# Designing a minibinder for an HK97 gp10 family phage protein

The binder covers an exposed strand edge on its target, an HK97 gp10 family phage protein, along with hydrophobic patches on the neighbouring helices and the charged residues around them.

Target sequence: MANFEEELPRELIKQFEGLEDNATEMMKEMTKVGADIVYKNVKSNMKKSFKTTKALEKGLRITKVYRTSNDEIASKIAFYGYDKEKKSKQYPSGVPIPLIALAREYGTSSGEKKKPFFRKSFKKKEIEDAMLKIQEKYLPKE

Starting 64-residue minibinder: MKKIRIFQSLFELSEEMLKEIVKFFGSKEGAIKLLEAVLRDLKENDGDPEEIEQLEKNIKILKS

This is the structural model for those sequences.
């Protein structure tokens, strides 16, 4: 598994001079844009790595932007739900989608070869470039 | 200091999910190997500290 972290220097934040709400708004939009890129890349990597299903694709979600206990602005890309097309005696509600994703990412001891798709979704330069475009929207021109 | 984080999570770290992982991957040993690989990835990539802590507890439960 992987994650993305971007720390904004205090000198950048100071450019908002008493507009703290605008700095927070900028960071929320940057987080949303970055999460959208990761989401898109996960879907693309799935198609390249294995034959995907509607259930697996629909199980991939982005959380709302939230503040962590460490006062960071964050979002999470995760798998949720059940594949209702795979009901059985063992899985009466269907196979949990997170388990299907785990098997693809890490493989299984029963013969499924790992096909990492999730950890390869953090294309740091692509995310940083998109975040810089958001910053340009909020920062005054000279 | 202001930070942005974008996390990944493949599963919920619950006791029910732990049982499902053992069942799906066929054995406690198989599940432990998987979860240790996940834990290593989280630690190496500065993952969510709460997920790391819960995952460490879950692995300890399986080994007990």
């Amino acid at each position: 598994m992987a994650n993305f972290e971007e720390e904004l220097p205090r000198e950048l934040i100071k450019q908002f001079e008493g507009l703290e709400d605008n700095a927070t708004e900028m960071m929320k939009e940057m987080t949303k844009v970055g999460a959208d890129i990761v989401y898109k890349n996960v879907k693309s990597n799935m198609k390249k790595s294995f034959k995907t299903t509607k259930a697996l694709e629909k199980g991939l979600r982005i959380t709302k932007v939230y503040r962590t206990s460490n006062d960071e602005i964050a979002s999470k890309i995760a798998f949720y739900g059940y594949d209702k097309e795979k009901k059985s005696k063992q899985y009466p509600s269907g196979v949990p989608i997170p388990l299907i994703a785990l098997a693809r990412e890490y493989g299984t001891s029963s013969g499924e070869k790992k096909k990492p798709f999730f950890r390869k979704s953090f294309k740091k330069k692509e995310i940083e470039d998109a975040m810089l475009k958001i910053q340009e929207k909020y920062l005054p021109k000279e | 200091m202001k930070k942005i984080r974008i996390f990944q999570s493949l599963f919920e770290l619950s006791e029910e999910m732990l049982k499902e992982i053992v069942k799906f991957f066929g054995s406690k040993e198989g599940a432990i190997k998987l979860l240790e690989a996940v834990l290593r990835d989280l630690k190496e990539n500065d993952g969510d500290p709460e997920e790391i802590e819960q995952l460490e507890k879950n692995i300890k439960i399986l080994k007990s």

All structures and outcomes here are computed rather than measured, so they may be mistaken. Each mutant is compared with the parent sequence, the best design so far. Edited residues are the binder's, and the partners they touch are the target's.

## 1. Arg5 to Lys, Phe24 to Trp

Arg5 hydrogen-bonds to target Asn3 and forms salt bridges with Glu5 and Glu72; Phe24 touches Val95 and Leu99. What happens to binding in this mutant?

Result: It likely goes down. Trp24 adds Tyr91, but Lys5 loses the Asn3 bond and Glu5 bridge, perhaps because lysine cannot span partners as arginine's broad tip does.

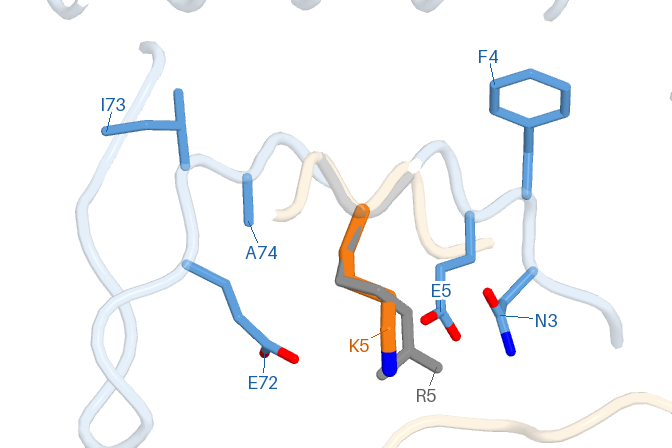
Arg5 to Lys, old side chain gray and new orange, with target Asn3, Glu5 and Glu72 in blue. These views use one predicted model apiece and draw its polar contacts as dashes; the discussion ignores those that don't recur across predictions.

## 2. Lys2 to Val, Gln8 to Leu, Leu10 to Phe

Lys2 pairs with target Glu20, Gln8 hydrogen-bonds to Ser121, and Leu10 nestles among Phe79, Leu102 and Phe118. Which direction does affinity move?

Result: Nowhere much, by prediction. Leu8 gains Val38 and Ile77, possibly offsetting lost contacts with Glu20, Ser121 and Phe79.

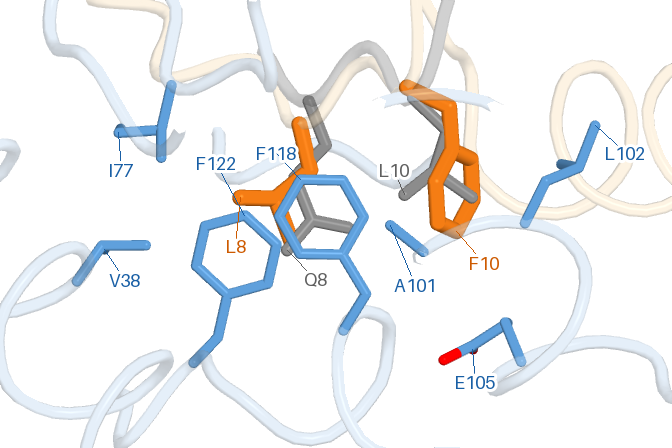
Leu10 to Phe and Gln8 to Leu, with target Val38, Ile77 and Phe118.

## 3. Lys3 to Ile, Phe7 to Lys, Glu12 to Gln

Lys3 pairs with target Glu5, Phe7 covers Ala74 and Lys76, and Glu12 grazes Tyr80. Are these edits a help, a hindrance, or neither?

Result: Neither, as modelled. The Glu5 bridge and Ala74 contact go, but backbone bonds to the target strand survive and may matter more.

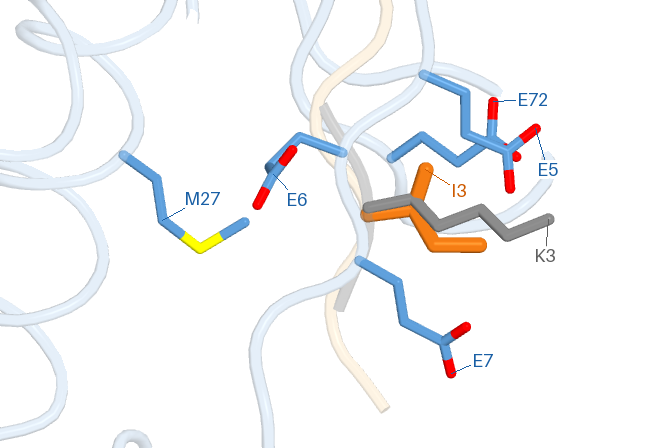
Lys3 to Ile, with target Glu5, Glu7 and Glu72.

## 4. Phe11 to Met, Phe25 to Val, Glu51 to Asp

Both phenylalanines touch target Leu102, and Glu51 pairs with Lys76. What happens to binding?

Result: It likely stays put. Asp51 keeps the salt bridge, while Met11 and Val25 hardly reach the target, suggesting that neither ring is essential.

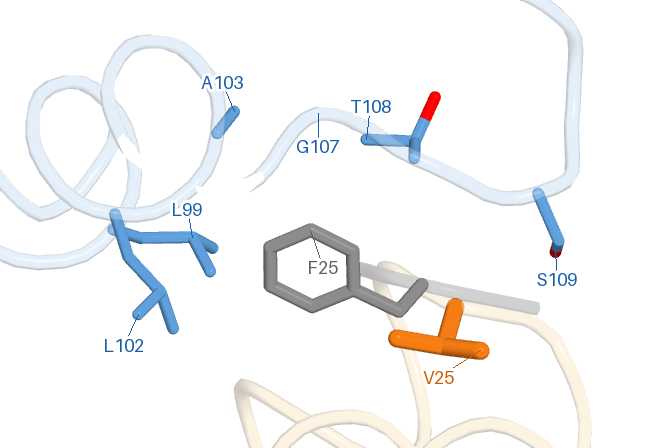
Phe25 to Val, with target Leu102, Ala103 and Thr108.

## 5. Ile4 to Met, Met17 to Trp

Ile4 rests on target Met27, Met30 and Thr31, and Met17 on Leu99. Which way does affinity move?

Result: It is predicted to hold about level. Met4 trades Thr31 for Glu6 and Leu8, and Trp17 adds Pro96 and Pro98. Hydrogen bonds lost by binder Gln8 may cancel any gain.

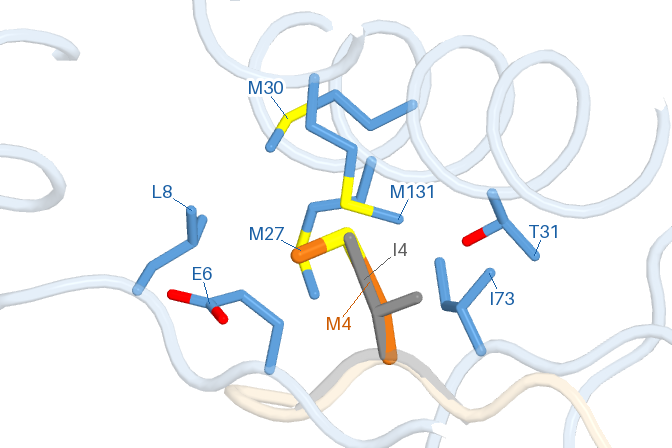
Ile4 to Met, with target Leu8, Met27 and Met30.

## 6. Gln8 to Asn, Leu10 to Trp, Phe24 to Leu

Gln8 bonds to target Ser121, Leu10 touches Phe79 and Phe118, and Phe24 covers Val95 and Leu99. Your verdict: help, hindrance, or neither?

Result: Neither, in the prediction. Contacts with Ser121, Phe79 and Val95 disappear, but retained packing against Phe118 and Leu99 may suffice.

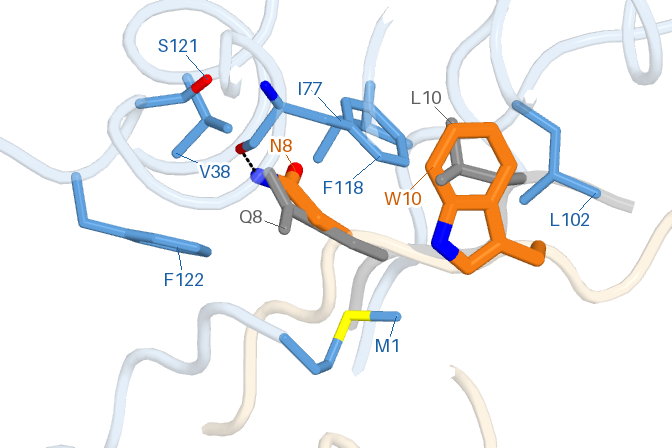
Gln8 to Asn and Leu10 to Trp, with target Leu102, Phe118 and Phe122.

## 7. Lys23 to Arg, Leu34 to Asn

Lys23 meets target Gln90 and Tyr91; Leu34 lies against Leu102 and Tyr106. What happens to binding here?

Result: It likely goes down. Arg23 keeps the same partners, while Asn34 only skims the surface. Putting a polar amide on a hydrophobic patch is the probable cost.

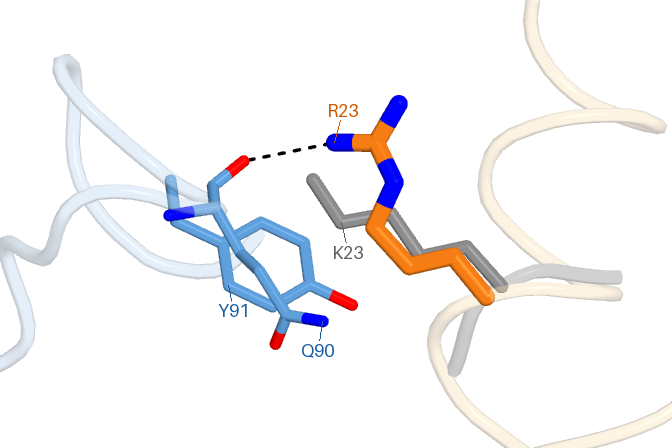
Lys23 to Arg, with target Gln90 and Tyr91.

## 8. Phe7 to Trp, Leu10 to Met, Asn45 to Leu

Phe7 touches target Ala74 and Lys76, Leu10 sits by Phe118, and Asn45 hydrogen-bonds to Met1. Which direction does affinity move?

Result: Its computed value stays about the same. Trp7 reaches Asn3, Met10 adds Phe117, and Leu45 merely leans on Met1. Position 10 seems to tolerate varied hydrophobic shapes.

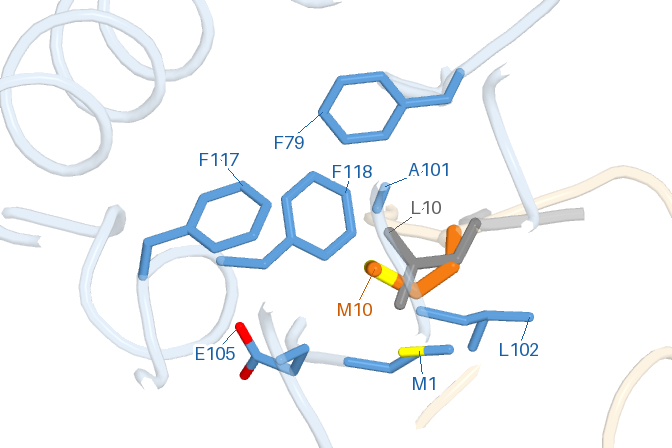
Leu10 to Met, with target Phe79, Phe117 and Phe118.

## 9. Phe24 to Tyr, Asp46 to Arg

Phe24 covers target Val95 and Leu99; Asp46 bonds through its backbone to Asn3. A help, a hindrance, or neither?

Result: A predicted help, and this mutant becomes the parent sequence. Tyr24 adds Ile100 and a backbone hydrogen bond to Tyr91, while Arg46 pairs with Glu5. Either packing or charge attraction could be responsible.

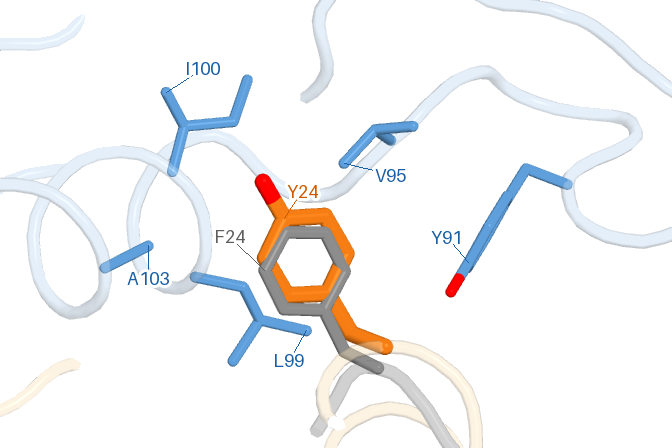
Phe24 to Tyr, with target Tyr91, Val95, Leu99 and Ile100.

## 10. Phe11 to Leu, Tyr24 to Ala, Leu34 to Asn

Phe11 touches target Pro98 and Leu102, Tyr24 spans Val95, Leu99 and Ile100, and Leu34 meets Tyr106. What happens to binding?

Result: It likely falls sharply. Ala24 retains only Leu99, and Leu11 and Asn34 scarcely make contact. Together, the edits probably uncover too much hydrophobic surface.

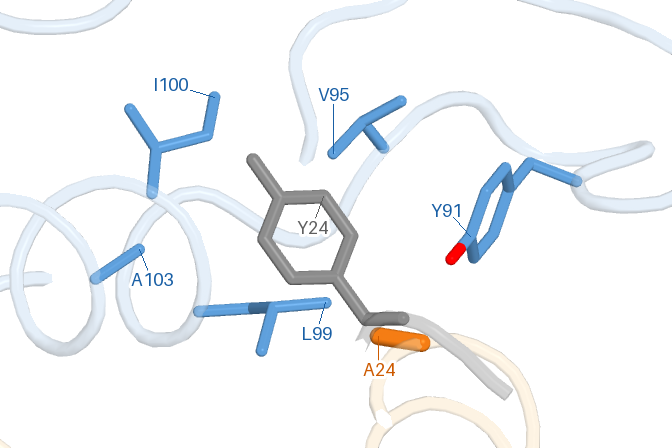
Tyr24 to Ala, with target Val95, Leu99 and Ile100.

## 11. Ile4 to Val, Tyr24 to Phe

Ile4 contacts target Leu8, Met27, Met30 and Thr31; Tyr24 spans Val95, Leu99 and Ile100. Which way does affinity move?

Result: Nowhere much, as modelled. Val4 keeps Met27 and finds Met131. Phe24 preserves tyrosine's contacts, so the hydroxyl looks dispensable.

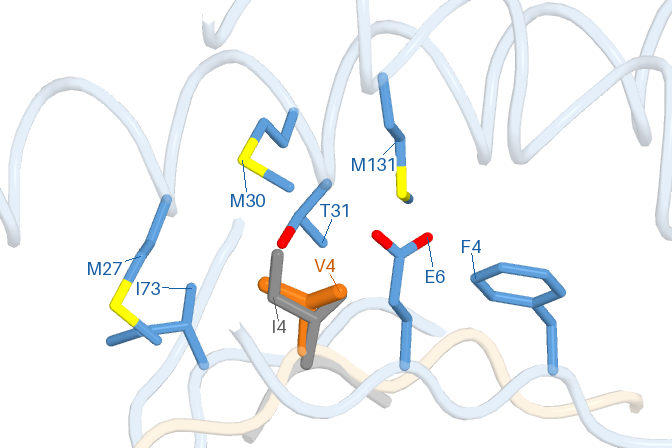
Ile4 to Val, with target Met27, Met30 and Met131.

## 12. Lys3 to Gly, Ser9 to Ala

Lys3 lies among target Glu5, Glu7 and Glu72; Ser9 meets Lys76 and Ile77. What is your verdict?

Result: A predicted hindrance. Ala9 gains a backbone bond to Phe79, but Gly3 abandons the glutamates. The binder's first residues exchange backbone bonds to target Glu6 and Leu8 for bonds to Asp71, possibly a poor trade in this setting.

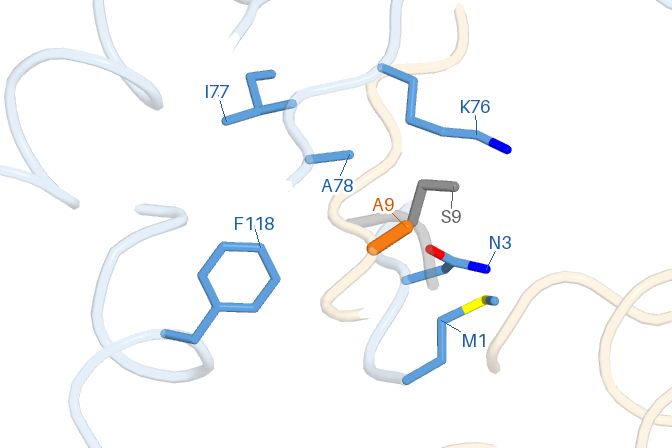
Ser9 to Ala, with target Met1, Lys76 and Ile77.

## 13. Arg5 to Lys, Glu20 to Ala, Asn45 to Arg

Arg5 engages target Asn3, Glu5 and Glu72, Glu20 touches Tyr91 and Pro96, and Asn45 bonds to Met1 and Asn3. What happens to binding?

Result: It likely drops steeply. Lys5 loses the Asn3 bond and Glu5 bridge, Ala20 nearly lets go, and Arg45 touches without hydrogen bonding. These losses plausibly add up.

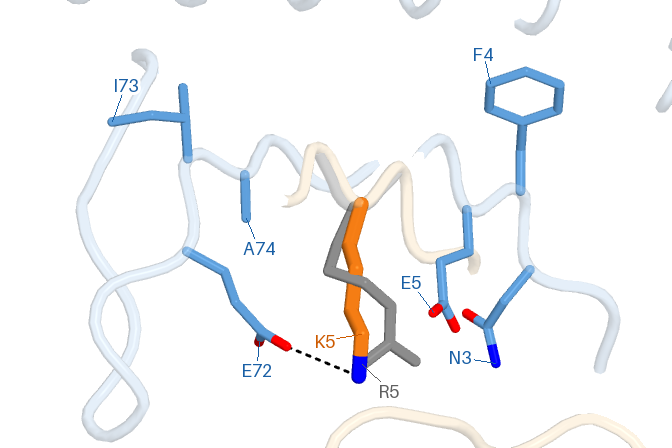
Arg5 to Lys, with target Asn3, Glu5 and Glu72.

## 14. Arg5 to Lys, Glu20 to Asp

Again Arg5 starts on target Asn3, Glu5 and Glu72, and Glu20 on Tyr91 and Pro96. Which direction does affinity move?

Result: Downward, by prediction. Asp20 keeps its partners, while Lys5 sheds the same bonds as before. Suspicion falls on lysine, though it is never tested alone.

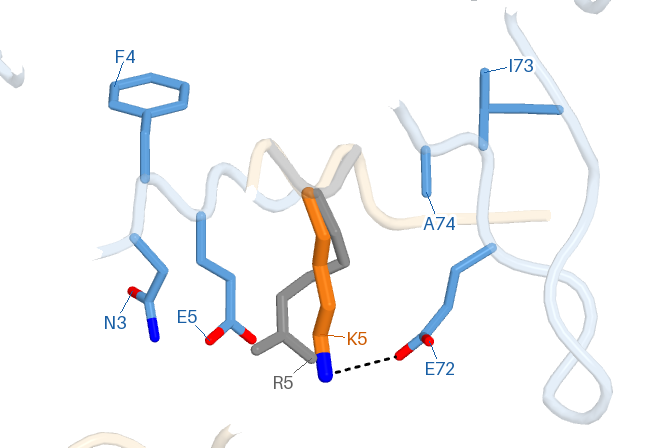
Arg5 to Lys, beside target Asn3, Glu5 and Glu72.

## 15. Lys3 to Gly, Gln8 to Pro, Phe11 to Val

Lys3 pairs with target Glu5, Gln8 bonds to Ala2 beside Phe118 and Phe122, and Phe11 touches Pro98 and Leu102. Help, hindrance, or neither?

Result: A predicted help, giving a new parent sequence. Pro8 keeps Phe118 and Phe122, Val11 keeps Leu102, and the binder's first residues shift to target Asp71 as in mutant 12. The contacts do not explain the gain; proline may stiffen the loop.

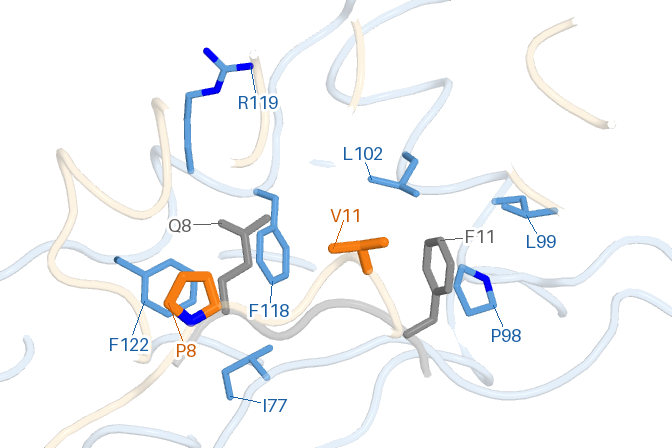
Gln8 to Pro and Phe11 to Val, with target Leu102, Phe118 and Phe122.

## 16. Gly3 to Phe, Ile4 to Val, Pro8 to Glu

Gly3 bonds to target Ile73, Ile4 rests on Met27 and Met30, and Pro8 on Phe118 and Phe122. What happens to binding?

Result: It likely goes down. Phe3 reaches Glu5, Glu7 and Glu72, Val4 loses Met30, and Glu8 bonds to Ser121. Replacing rigid proline with a charge beside aromatic rings may outweigh the additions.

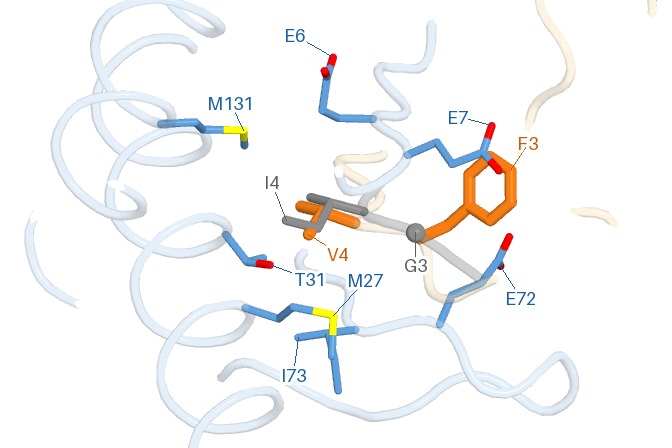
Ile4 to Val and Gly3 to Phe, with target Glu7, Met27 and Glu72.

## 17. Phe7 to Asp, Leu10 to Ile, Gly30 to Asp

Phe7 covers target Ala74 and Lys76, Leu10 touches Phe79, Leu102 and Phe118, and Gly30 has no lasting partner. Which way does affinity move?

Result: Strongly upward, by prediction, and these edits are kept. Asp7 and binder Glu12 form salt bridges with Lys76, Ile10 gains a backbone bond to Phe79, and Asp30 hydrogen-bonds to Ser109. Matching the charge of Lys76 probably contributes, though no edit is isolated.

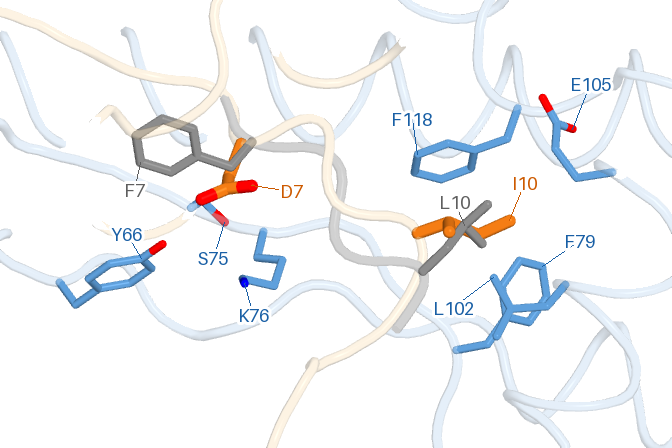
Leu10 to Ile and Phe7 to Asp, with target Lys76, Phe79 and Phe118.

## What does this target want?

The best design is mutant 17, predicted to bind far better than the start, with a confidently modelled interface. It combines the edits of mutants 9, 15 and 17.

Final sequence: MKGIRIDPSIVELSEEMLKEIVKYFGSKEDAIKLLEAVLRDLKENRGDPEEIEQLEKNIKILKS

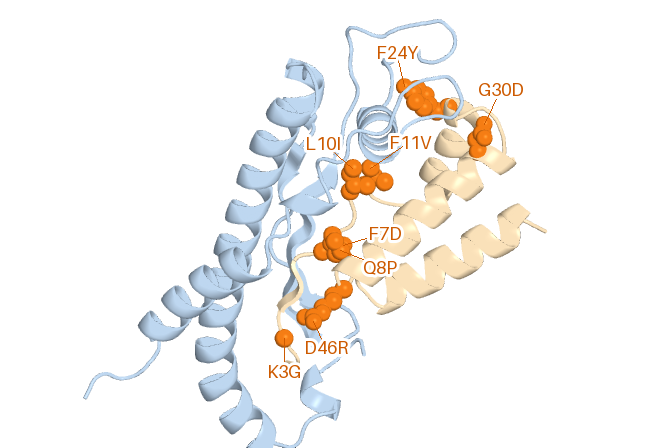
The final complex, target pale blue and binder pale orange, with side chains changed from the start as orange spheres.

The predictions favor backbone pairing from binder positions 3, 5, 7 and 10 to the target strand between Ile73 and Phe79. Hydrophobic side chains at 4, 6 and 10 pack alongside, and proline suits position 8 in the company of Gly3 and Val11. They also favor complementary charges: arginine at 5 for target Glu72, acids at 7, 12 and 51 for Lys76, and aspartate at 41 for Arg119.

Over the target helix bearing Leu99, Leu102 and Tyr106, the preference is for a large hydrophobic residue at binder position 24 and leucine at 34. The choices to avoid, each inferred from combined edits, are lysine at 5, glutamate at 8, alanine at 24 and asparagine at 34.